A nanobody against a WYL domain-containing protein

The nanobody covers a patch of beta strands on its target, a WYL domain-containing protein, and reaches across to a neighbouring helix. The strands offer small hydrophobic side chains, acidic groups and exposed backbone, while the helix carries several charged residues.

Target sequence: MGLDVVLYRLLHSGSGPRRSSSYATVQVVADPHDVLVGLLQRVRGGGRTPLLDRLDPGGELVVAVEQVPGLLAELRWLGELTVSPAEAEQVRRLVALARRCLRDHDAALRFEGD

Starting nanobody: QVQLVESGGGMVQPGGSLRLSCAASGFTFSDYYMSWVRRAPGKGPEWVSVIRYFVNKASYADSVEGRFTISRDNAKNTLYLQMNSLKPEDTALYYCARIGMDPDDPRDYWGQGTQVTVSS

Computed backbone of the complex, before any changes:
């Protein structure tokens, strides 16, 4: 419940021109107390989180690996605005997941609402 | 400690059906995404399906979509896989898995598996 951030990986079956693909869930960072939601509401529209501002309540935002460096910059800025240990920890978890996304081959992130 | 125990495997003819179960303990089951993974003889692990917190939020590998249905009963701490229209290529050891969601322990946890064999 709340805003989940999902690391997933493109999977291939077969080889050559007949291969197919699907996505497997690798790891999830949950937000059961809506900590990220609250933090994003405080900063939305301020010009410093243009990627994260695209997220609709209850909707989805897909972040391709090419966008993850921009996401990390926004998360670092959010980390400087946290006012509680819970907010700081939530941002830390997201930074770690985003860094794993950059490290892992064929990975991407998805922000998912209920 | 996390425990996942699969059951319901067996031998079945092509076109048959089986229902796998996975009993979960040692964690708050309803807080985790759960999945099925299979390993055919001589092959590495293949992801089969994942389910979020509730039954209507599931996805499937292309090879099983339309034939397999993942479900969960959070009151019984149990994950299920209904497998219909089974084919010989579905022969594998099937594992129940808990998706890594703990930031200090991002590993998946797997059970010991239950064998499914599809042959005449």
């Amino acid at each position: 419940m709340g805003l989940d951030v999902v690391l997933y990986r493109l999977l291939h079956s077969g080889s050559g021109p007949r291969r197919s693909s699907s996505y497997a869930t690798v790891q999830v960072v949950a937000d059961p107390h809506d900590v990220l939601v609250g933090l994003l509401q405080r900063v939305r529209g301020g010009g410093r989180t243009p990627l994260l501002d695209r997220l609709d309540p209850g909707g989805e935002l897909v972040v391709a690996v090419e966008q993850v460096p921009g996401l990390l910059a926004e998360l670092r800025w959010l980390g400087e605005l946290t006012v509680s240990p819970a907010e700081a920890e939530q941002v830390r978890r997201l930074v770690a997941l985003a860094r794993r996304c950059l490290r892992d081959h064929d990975a991407a992130l998805r922000f998912e609402g209920d | 400690q996390v425990q996942l125990v699969e059951s319901g495997g067996g031998m079945v003819q092509p076109g048959g059906s089986l229902r796998l179960s996975c009993a979960a303990s040692g964690f708050t089951f309803s807080d985790y995404y759960m999945s099925w993974v299979r390993r055919a003889p001589g092959k590495g692990p293949e992801w089969v399906s994942v389910i979020r917190y509730f039954v209507n939020k599931a996805s499937y590998a292309d090879s099983v979509e339309g034939r397999f249905t993942i479900s969960r009963d959070n009151a019984k701490n149990t994950l299920y896989l209904q497998m219909n229209s089974l084919k010989p290529e579905d022969t594998a050891l099937y594992y129940c898995a808990r998706i890594g969601m703990d930031p200090d322990d991002p590993r998946d946890y797997w059970g010991q598996g239950t064998q499914v064999t599809v042959s005449s």

Residues are numbered sequentially along each chain, without an antibody numbering scheme. All structures and effects on binding are computed predictions, not measurements.

At the start, binder Tyr33 in the CDR1 loop and Arg52 and Tyr53 in CDR2 surround target Asp4. CDR3 runs along the target strand from Thr25 to Val28, and the binder's framework Trp47 rests against target Leu11, Tyr23 and Ala24. Each design is made from, and compared with, the best so far, called the parent.

Design 1. The verdict on G100P/D108M, both in CDR3, is improved predicted binding. Binder Pro100 keeps glycine's backbone hydrogen bond with target Val28, and Met108 grazes target Thr25 as well as Val26. Binder Asp102 gains a backbone hydrogen bond to target Gln27, and binder Pro103 meets target Val29. Proline may stiffen the loop in a useful shape, and methionine may suit this strand better than a charge, but their contributions cannot be separated. Both edits are carried forward.

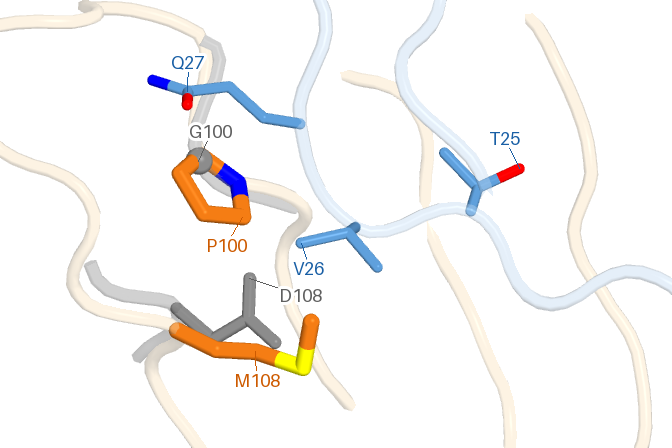
G100P/D108M beside target Thr25, Val26 and Gln27, with old side chains gray, new ones orange and target residues blue. Only one of the repeated predictions is pictured each time, with dashes for its possible hydrogen bonds; the discussion ignores those that don't recur across predictions.

Design 2. The modelled interface after Y33F/D104L is plausibly far less stable. In the parent, binder Tyr33 hydrogen-bonds to target Asp4 and lies against Val6 and Val28, while CDR3 Asp104 forms a salt bridge with target Arg92. Neither replacement has the polar group needed for those bonds. The variant cannot be placed reliably on the target, and either edit could be responsible.

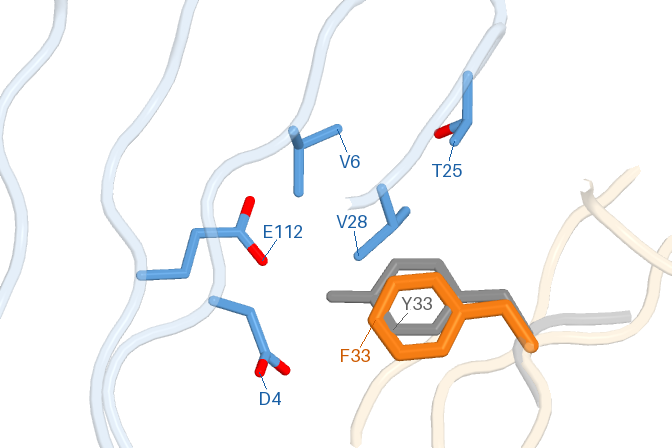
Y33F among target Asp4, Val6, Thr25, Val28 and Glu112.

Design 3. If F54N is made in CDR2, predicted binding is likely to be comparable. Binder Phe54 has no lasting contact in this parent, and asparagine only brushes target Met1. Elsewhere, binder Trp47 loses contact with target Ser22. The ring at position 54 seems to contribute little, and the parent stays.

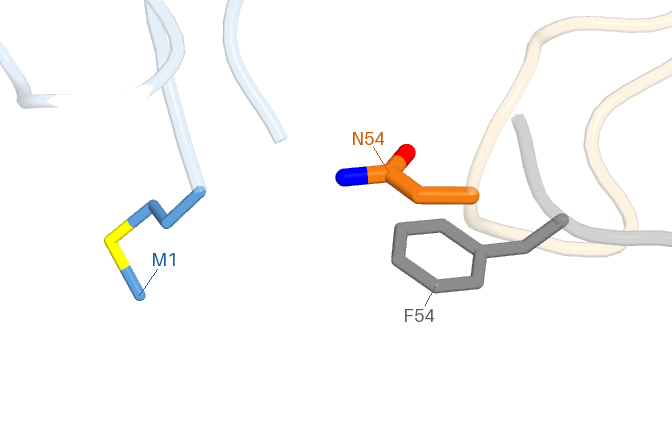
F54N near target Met1, with the old binder laid onto the new pose.

Design 4. The predicted outcome of Y33I/I99Y is a large loss of binding. Isoleucine at binder position 33 cannot supply tyrosine's hydrogen bond to target Asp4. In CDR3, a bulky ring replaces Ile99, which sits against target Thr25 and Gln27. A missing bond or crowding could explain the loss, but the model gives no dependable arrangement to inspect.

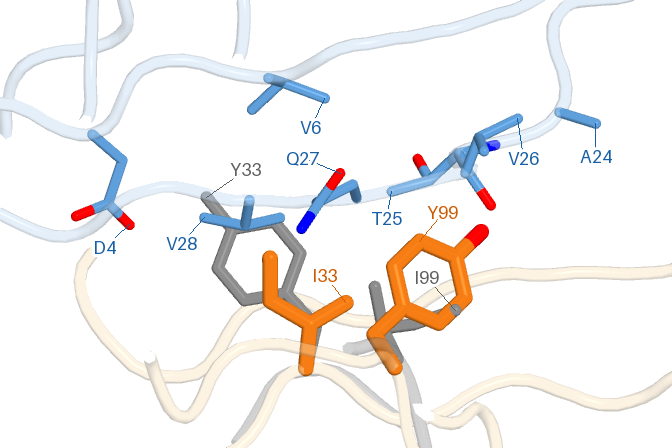
Y33I/I99Y laid onto the parent's pose, near target Asp4, Val6 and Ala24 through Val28.

Design 5. The verdict on Y33Q is sharply reduced predicted binding. Glutamine can donate a hydrogen bond, but it is shorter and more flexible than tyrosine and lacks the ring that covers target Val6 and Val28. No trustworthy binding arrangement emerges. This single edit suggests that polarity alone is insufficient beside target Asp4.

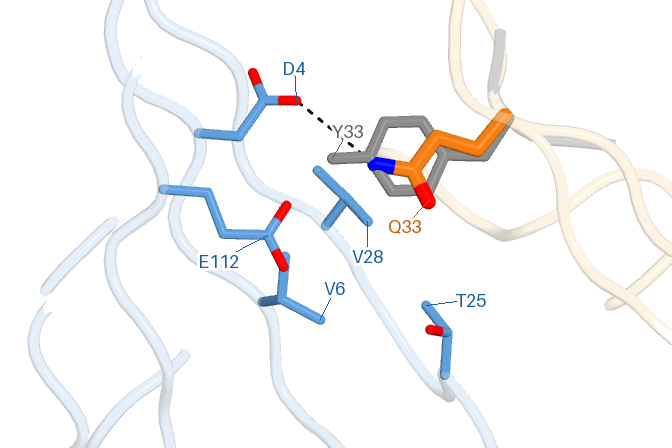
Y33Q with target Asp4, Val6, Thr25, Val28 and Glu112.

Design 6. The modelled interface after M101I, in CDR3, is plausibly as stable as before. Binder Met101 rests on target Val28, whereas isoleucine makes only glancing contact with target Gln27, Val28 and Arg93. Binder Pro100 gains packing and a backbone hydrogen bond with target Gln27, which may compensate. The parent keeps methionine.

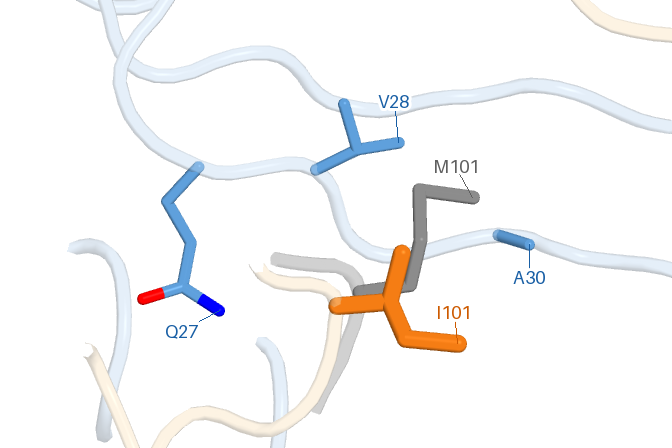
M101I beside target Gln27, Val28 and Ala30.

Design 7. If M101F is made, binding is expected to be poorer. Phenylalanine retains methionine's contact with target Val28 and adds a backbone hydrogen bond to target Arg93, so the contacts do not explain the decline. A rigid ring may fit here less comfortably than an aliphatic chain.

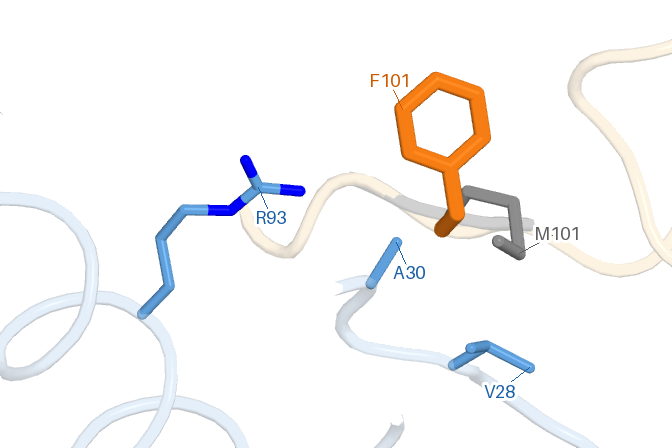
M101F beside target Val28, Ala30 and Arg93.

Design 8. The predicted outcome of V55S, in CDR2, is a gain in binding. Neither valine nor serine keeps contact with the target, although binder Pro100 gains a backbone hydrogen bond to target Gln27. The effect is presumably indirect, perhaps because a small polar residue suits the loop's shape or its exposure to water. Ser55 joins the parent.

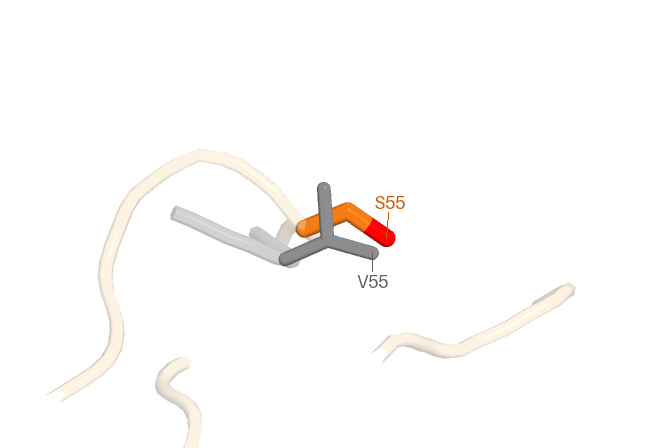
V55S, with no target residue close enough to be drawn.

Design 9. The modelled interface after Y33K is plausibly much less stable. In this parent, binder Tyr33 bonds to target Asp4 and leans on Val28. Lysine could in principle pair with the aspartate, yet the model finds no convincing placement for the variant. Opposite charge apparently cannot replace a ring that holds its donor group in position.

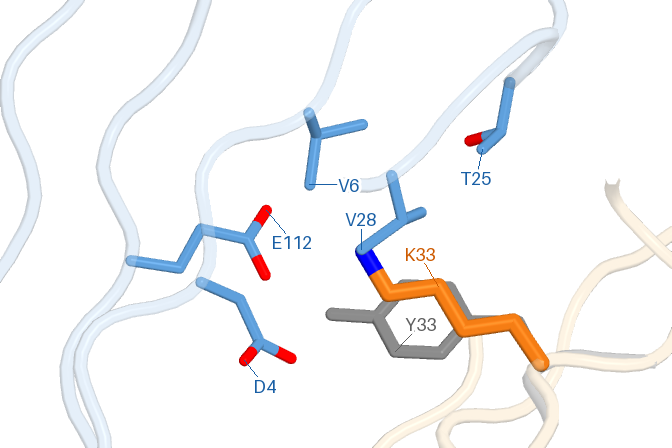
Y33K laid onto the parent's pose, near target Asp4, Val6, Val28 and Glu112.

Design 10. If Y33D is made, binding is expected to be far poorer. Aspartate gives up the ring against target Val28 and would put a negative charge near target Asp4 and Glu112. Repulsion and lost packing are both reasonable inferences, though the modelled complex is too uncertain to confirm them.

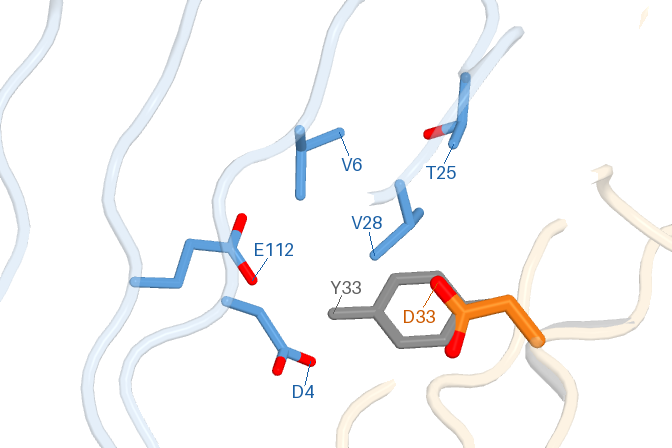
Y33D laid onto the parent's pose, near target Asp4, Val6, Val28 and Glu112.

Design 11. The predicted outcome of Y33I alone is a large loss of binding. Isoleucine is hydrophobic, as is target Val28, but it lacks tyrosine's reach and its donor for target Asp4. The binder again has no reliable position. This edit is sufficient for a loss like that of design 4, which leaves the effect of I99Y unknown.

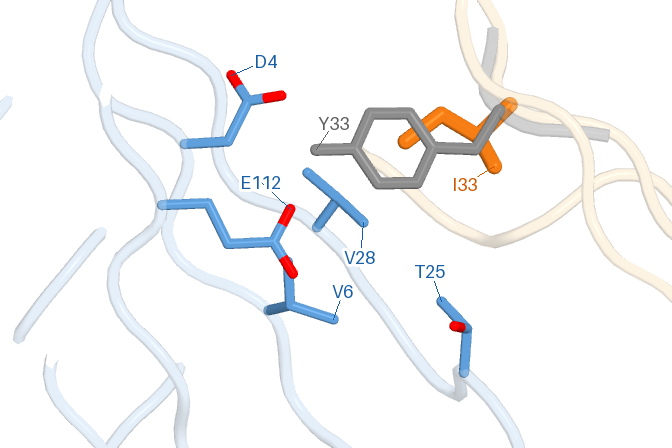
Y33I among target Asp4, Val6, Thr25, Val28 and Glu112.

Design 12. The verdict on Y53F/P100S is reduced predicted binding. Without its hydroxyl, binder residue 53 loses its hydrogen bond and packing with target Asp4 and meets Ala30 instead. Binder Ser100 keeps the backbone bond with target Val28 and both touches and hydrogen-bonds to Gln27, while framework Lys43 gains contact with target Gly14. The lost bond to the aspartate, a more flexible CDR3, or both may account for the result.

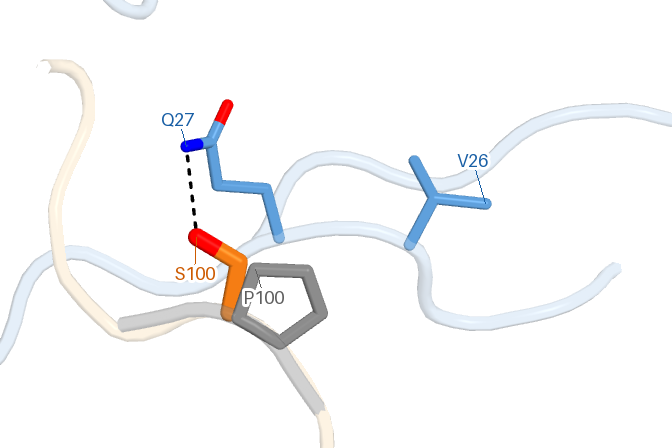
P100S beside target Val26 and Gln27.

Design 13. The modelled interface after M101Y is plausibly less stable. Tyrosine lies against target Val28 as methionine does, but binder Pro100 loses its backbone hydrogen bond to target Gln27. With phenylalanine also unfavorable and isoleucine tolerated, binder position 101 appears to prefer an aliphatic side chain to an aromatic one.

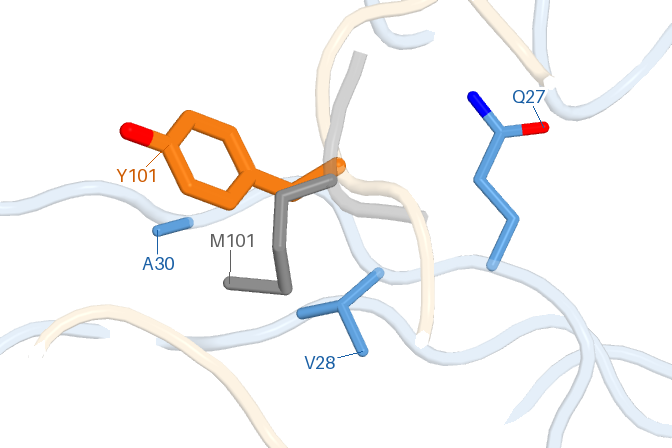
M101Y beside target Gln27, Val28 and Ala30.

Design 14. If D105N is made in CDR3, binding is expected to be better. Neither residue engages the target consistently, so contacts offer no explanation. Asparagine keeps roughly the same shape while removing a charge, which might ease repulsion in a binder loop that also holds Asp102 and Asp104. Asn105 is carried forward.

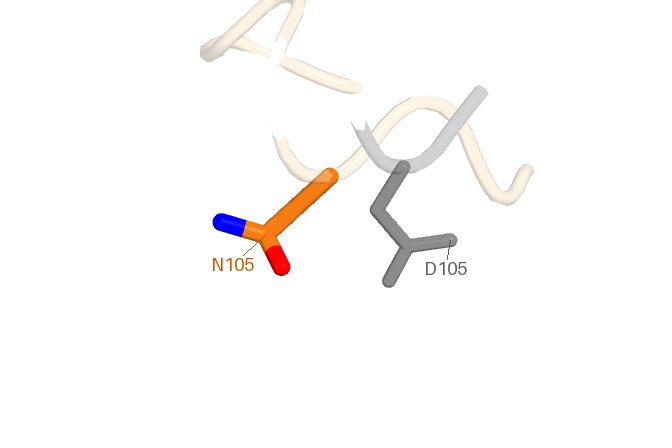
D105N, with no target residue near enough to be drawn.

Design 15. The predicted outcome of F54R is no real change in binding. Binder Phe54 has no regular partner, and arginine just reaches target Pro32. Binder Arg52 loses its salt bridge with target Glu112, and binder Tyr53 its contacts with target Asp4, with no evident net cost. Position 54 again looks tolerant, and the parent is retained.

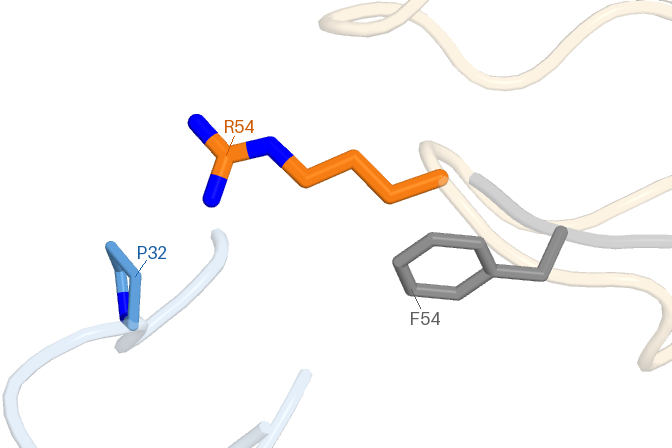
F54R near target Pro32, with the old binder laid onto the new pose.

Design 16. The verdict on D102F, in CDR3, is greatly reduced predicted binding. Aspartate's backbone hydrogen bond to target Gln27 gives way to one with Val28, and the new ring lies against target Val29, Arg93 and Ala96. Binder Lys57 also gains packing with target Asp114. However, binder Pro100 loses its packing against target Val26 and Gln27 and its bond to Gln27. Accommodating the ring by the helix may pull the loop out of its fit along the strand.

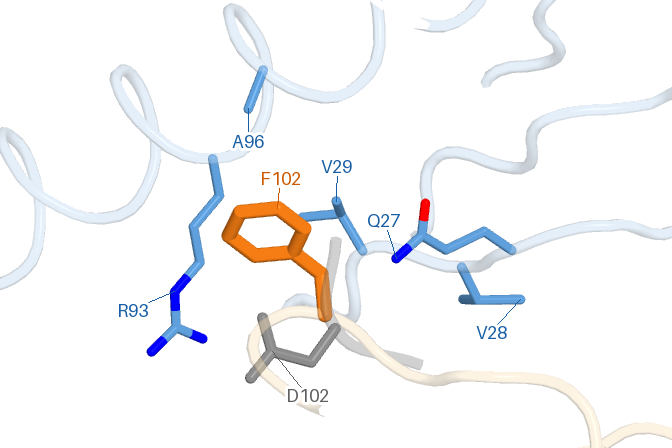
D102F with target Gln27, Val28, Val29, Arg93 and Ala96.

Design 17. The modelled interface after K57Y/I99S is plausibly far less stable. In the parent, CDR2 Lys57 only skims target Asp114, while binder Ile99 rests on target Thr25 and Gln27. Neither replacement holds a contact. Binder Pro100 and Pro103 also part from target Val26 and Ala96, respectively, although binder Asp62 meets target Ser21 and binder Asp102 gains a backbone bond with target Val28. Lost isoleucine packing is a plausible cause, but neither edit is tested alone.

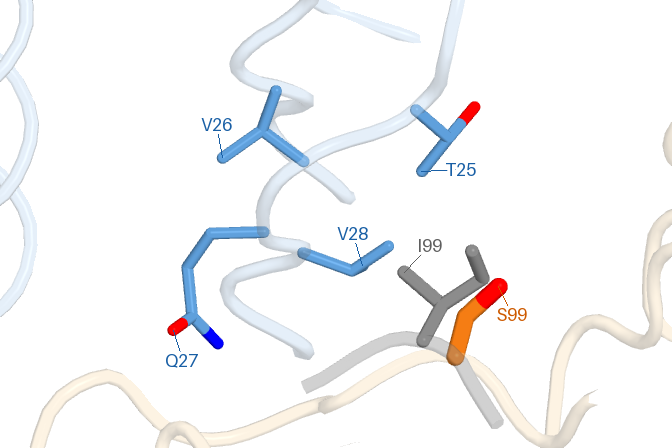
I99S beside target Thr25, Val26, Gln27 and Val28.

Design 18. If Y33W/D102S is made, binding is expected to be poorer. Binder Trp33 preserves the hydrogen bond to target Asp4 and the contacts with Val6 and Val28, adding packing against Asp4 and Thr25. Binder Ser102 keeps the backbone bond to target Gln27 and adds one with Val28, which binder Ile99 now touches too. These added contacts do not explain the decline, and either edit may cause it. The parent stays.

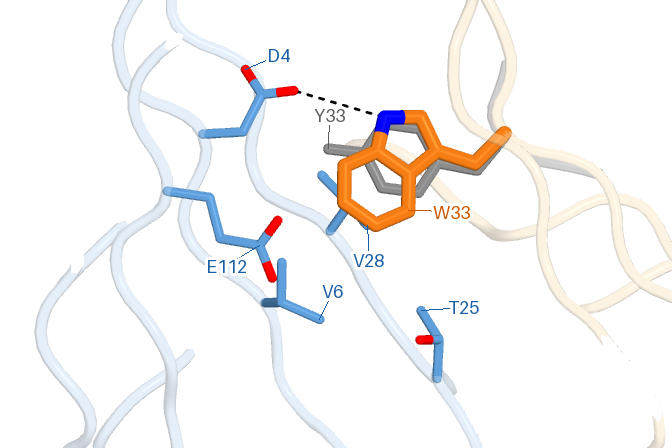
Y33W among target Asp4, Val6, Thr25, Val28 and Glu112.

The best overall is design 14, which carries V55S/G100P/D105N/D108M. Its interface is modelled with confidence, and its predicted binding is far better than that of the start.

Final nanobody: QVQLVESGGGMVQPGGSLRLSCAASGFTFSDYYMSWVRRAPGKGPEWVSVIRYFSNKASYADSVEGRFTISRDNAKNTLYLQMNSLKPEDTALYYCARIPMDPDNPRMYWGQGTQVTVSS

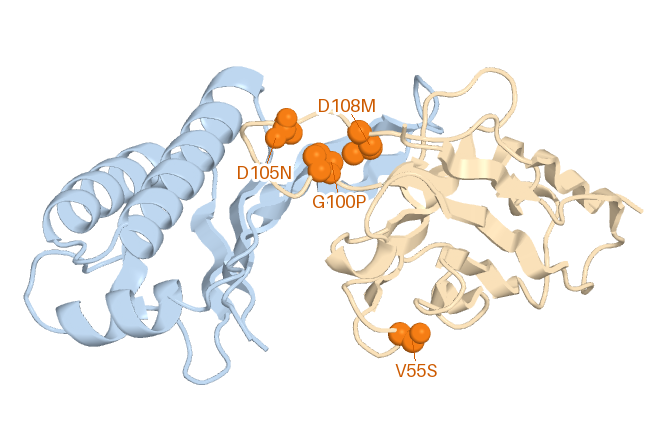
The final complex, with the target pale blue, the binder pale orange and side chains that differ from the start as orange spheres.

For this target, the predictions favor tyrosine at binder position 33, with a ring over target Val6 and Val28 and a hydroxyl for Asp4. Binder Tyr53 also bonds to that aspartate and binder Arg52 pairs with target Glu112, though these contacts seem more dispensable. Framework Trp47 covers target Tyr23 and Ala24.

Along the target strand from Thr25 to Val29, they favor a CDR3 that combines backbone hydrogen bonds with nonaromatic packing: Ile99, Pro100, methionine or isoleucine at 101, Asp102, and Pro103 reaching the helix. Binder Met108 lies against target Val26, though it is introduced only together with Pro100. Away from direct contact, serine at binder position 55 and asparagine at 105 are preferred, while 54 accepts aromatic, polar or positive side chains.

The predictions argue against nonaromatic residues at binder position 33, aromatic rings at 101 and phenylalanine at 102. Paired edits also suggest caution over other rings at 33, removing the hydroxyl at 53 or shrinking 99. New contacts appear to be a poor trade when they disturb the fit of CDR3 along the target strand.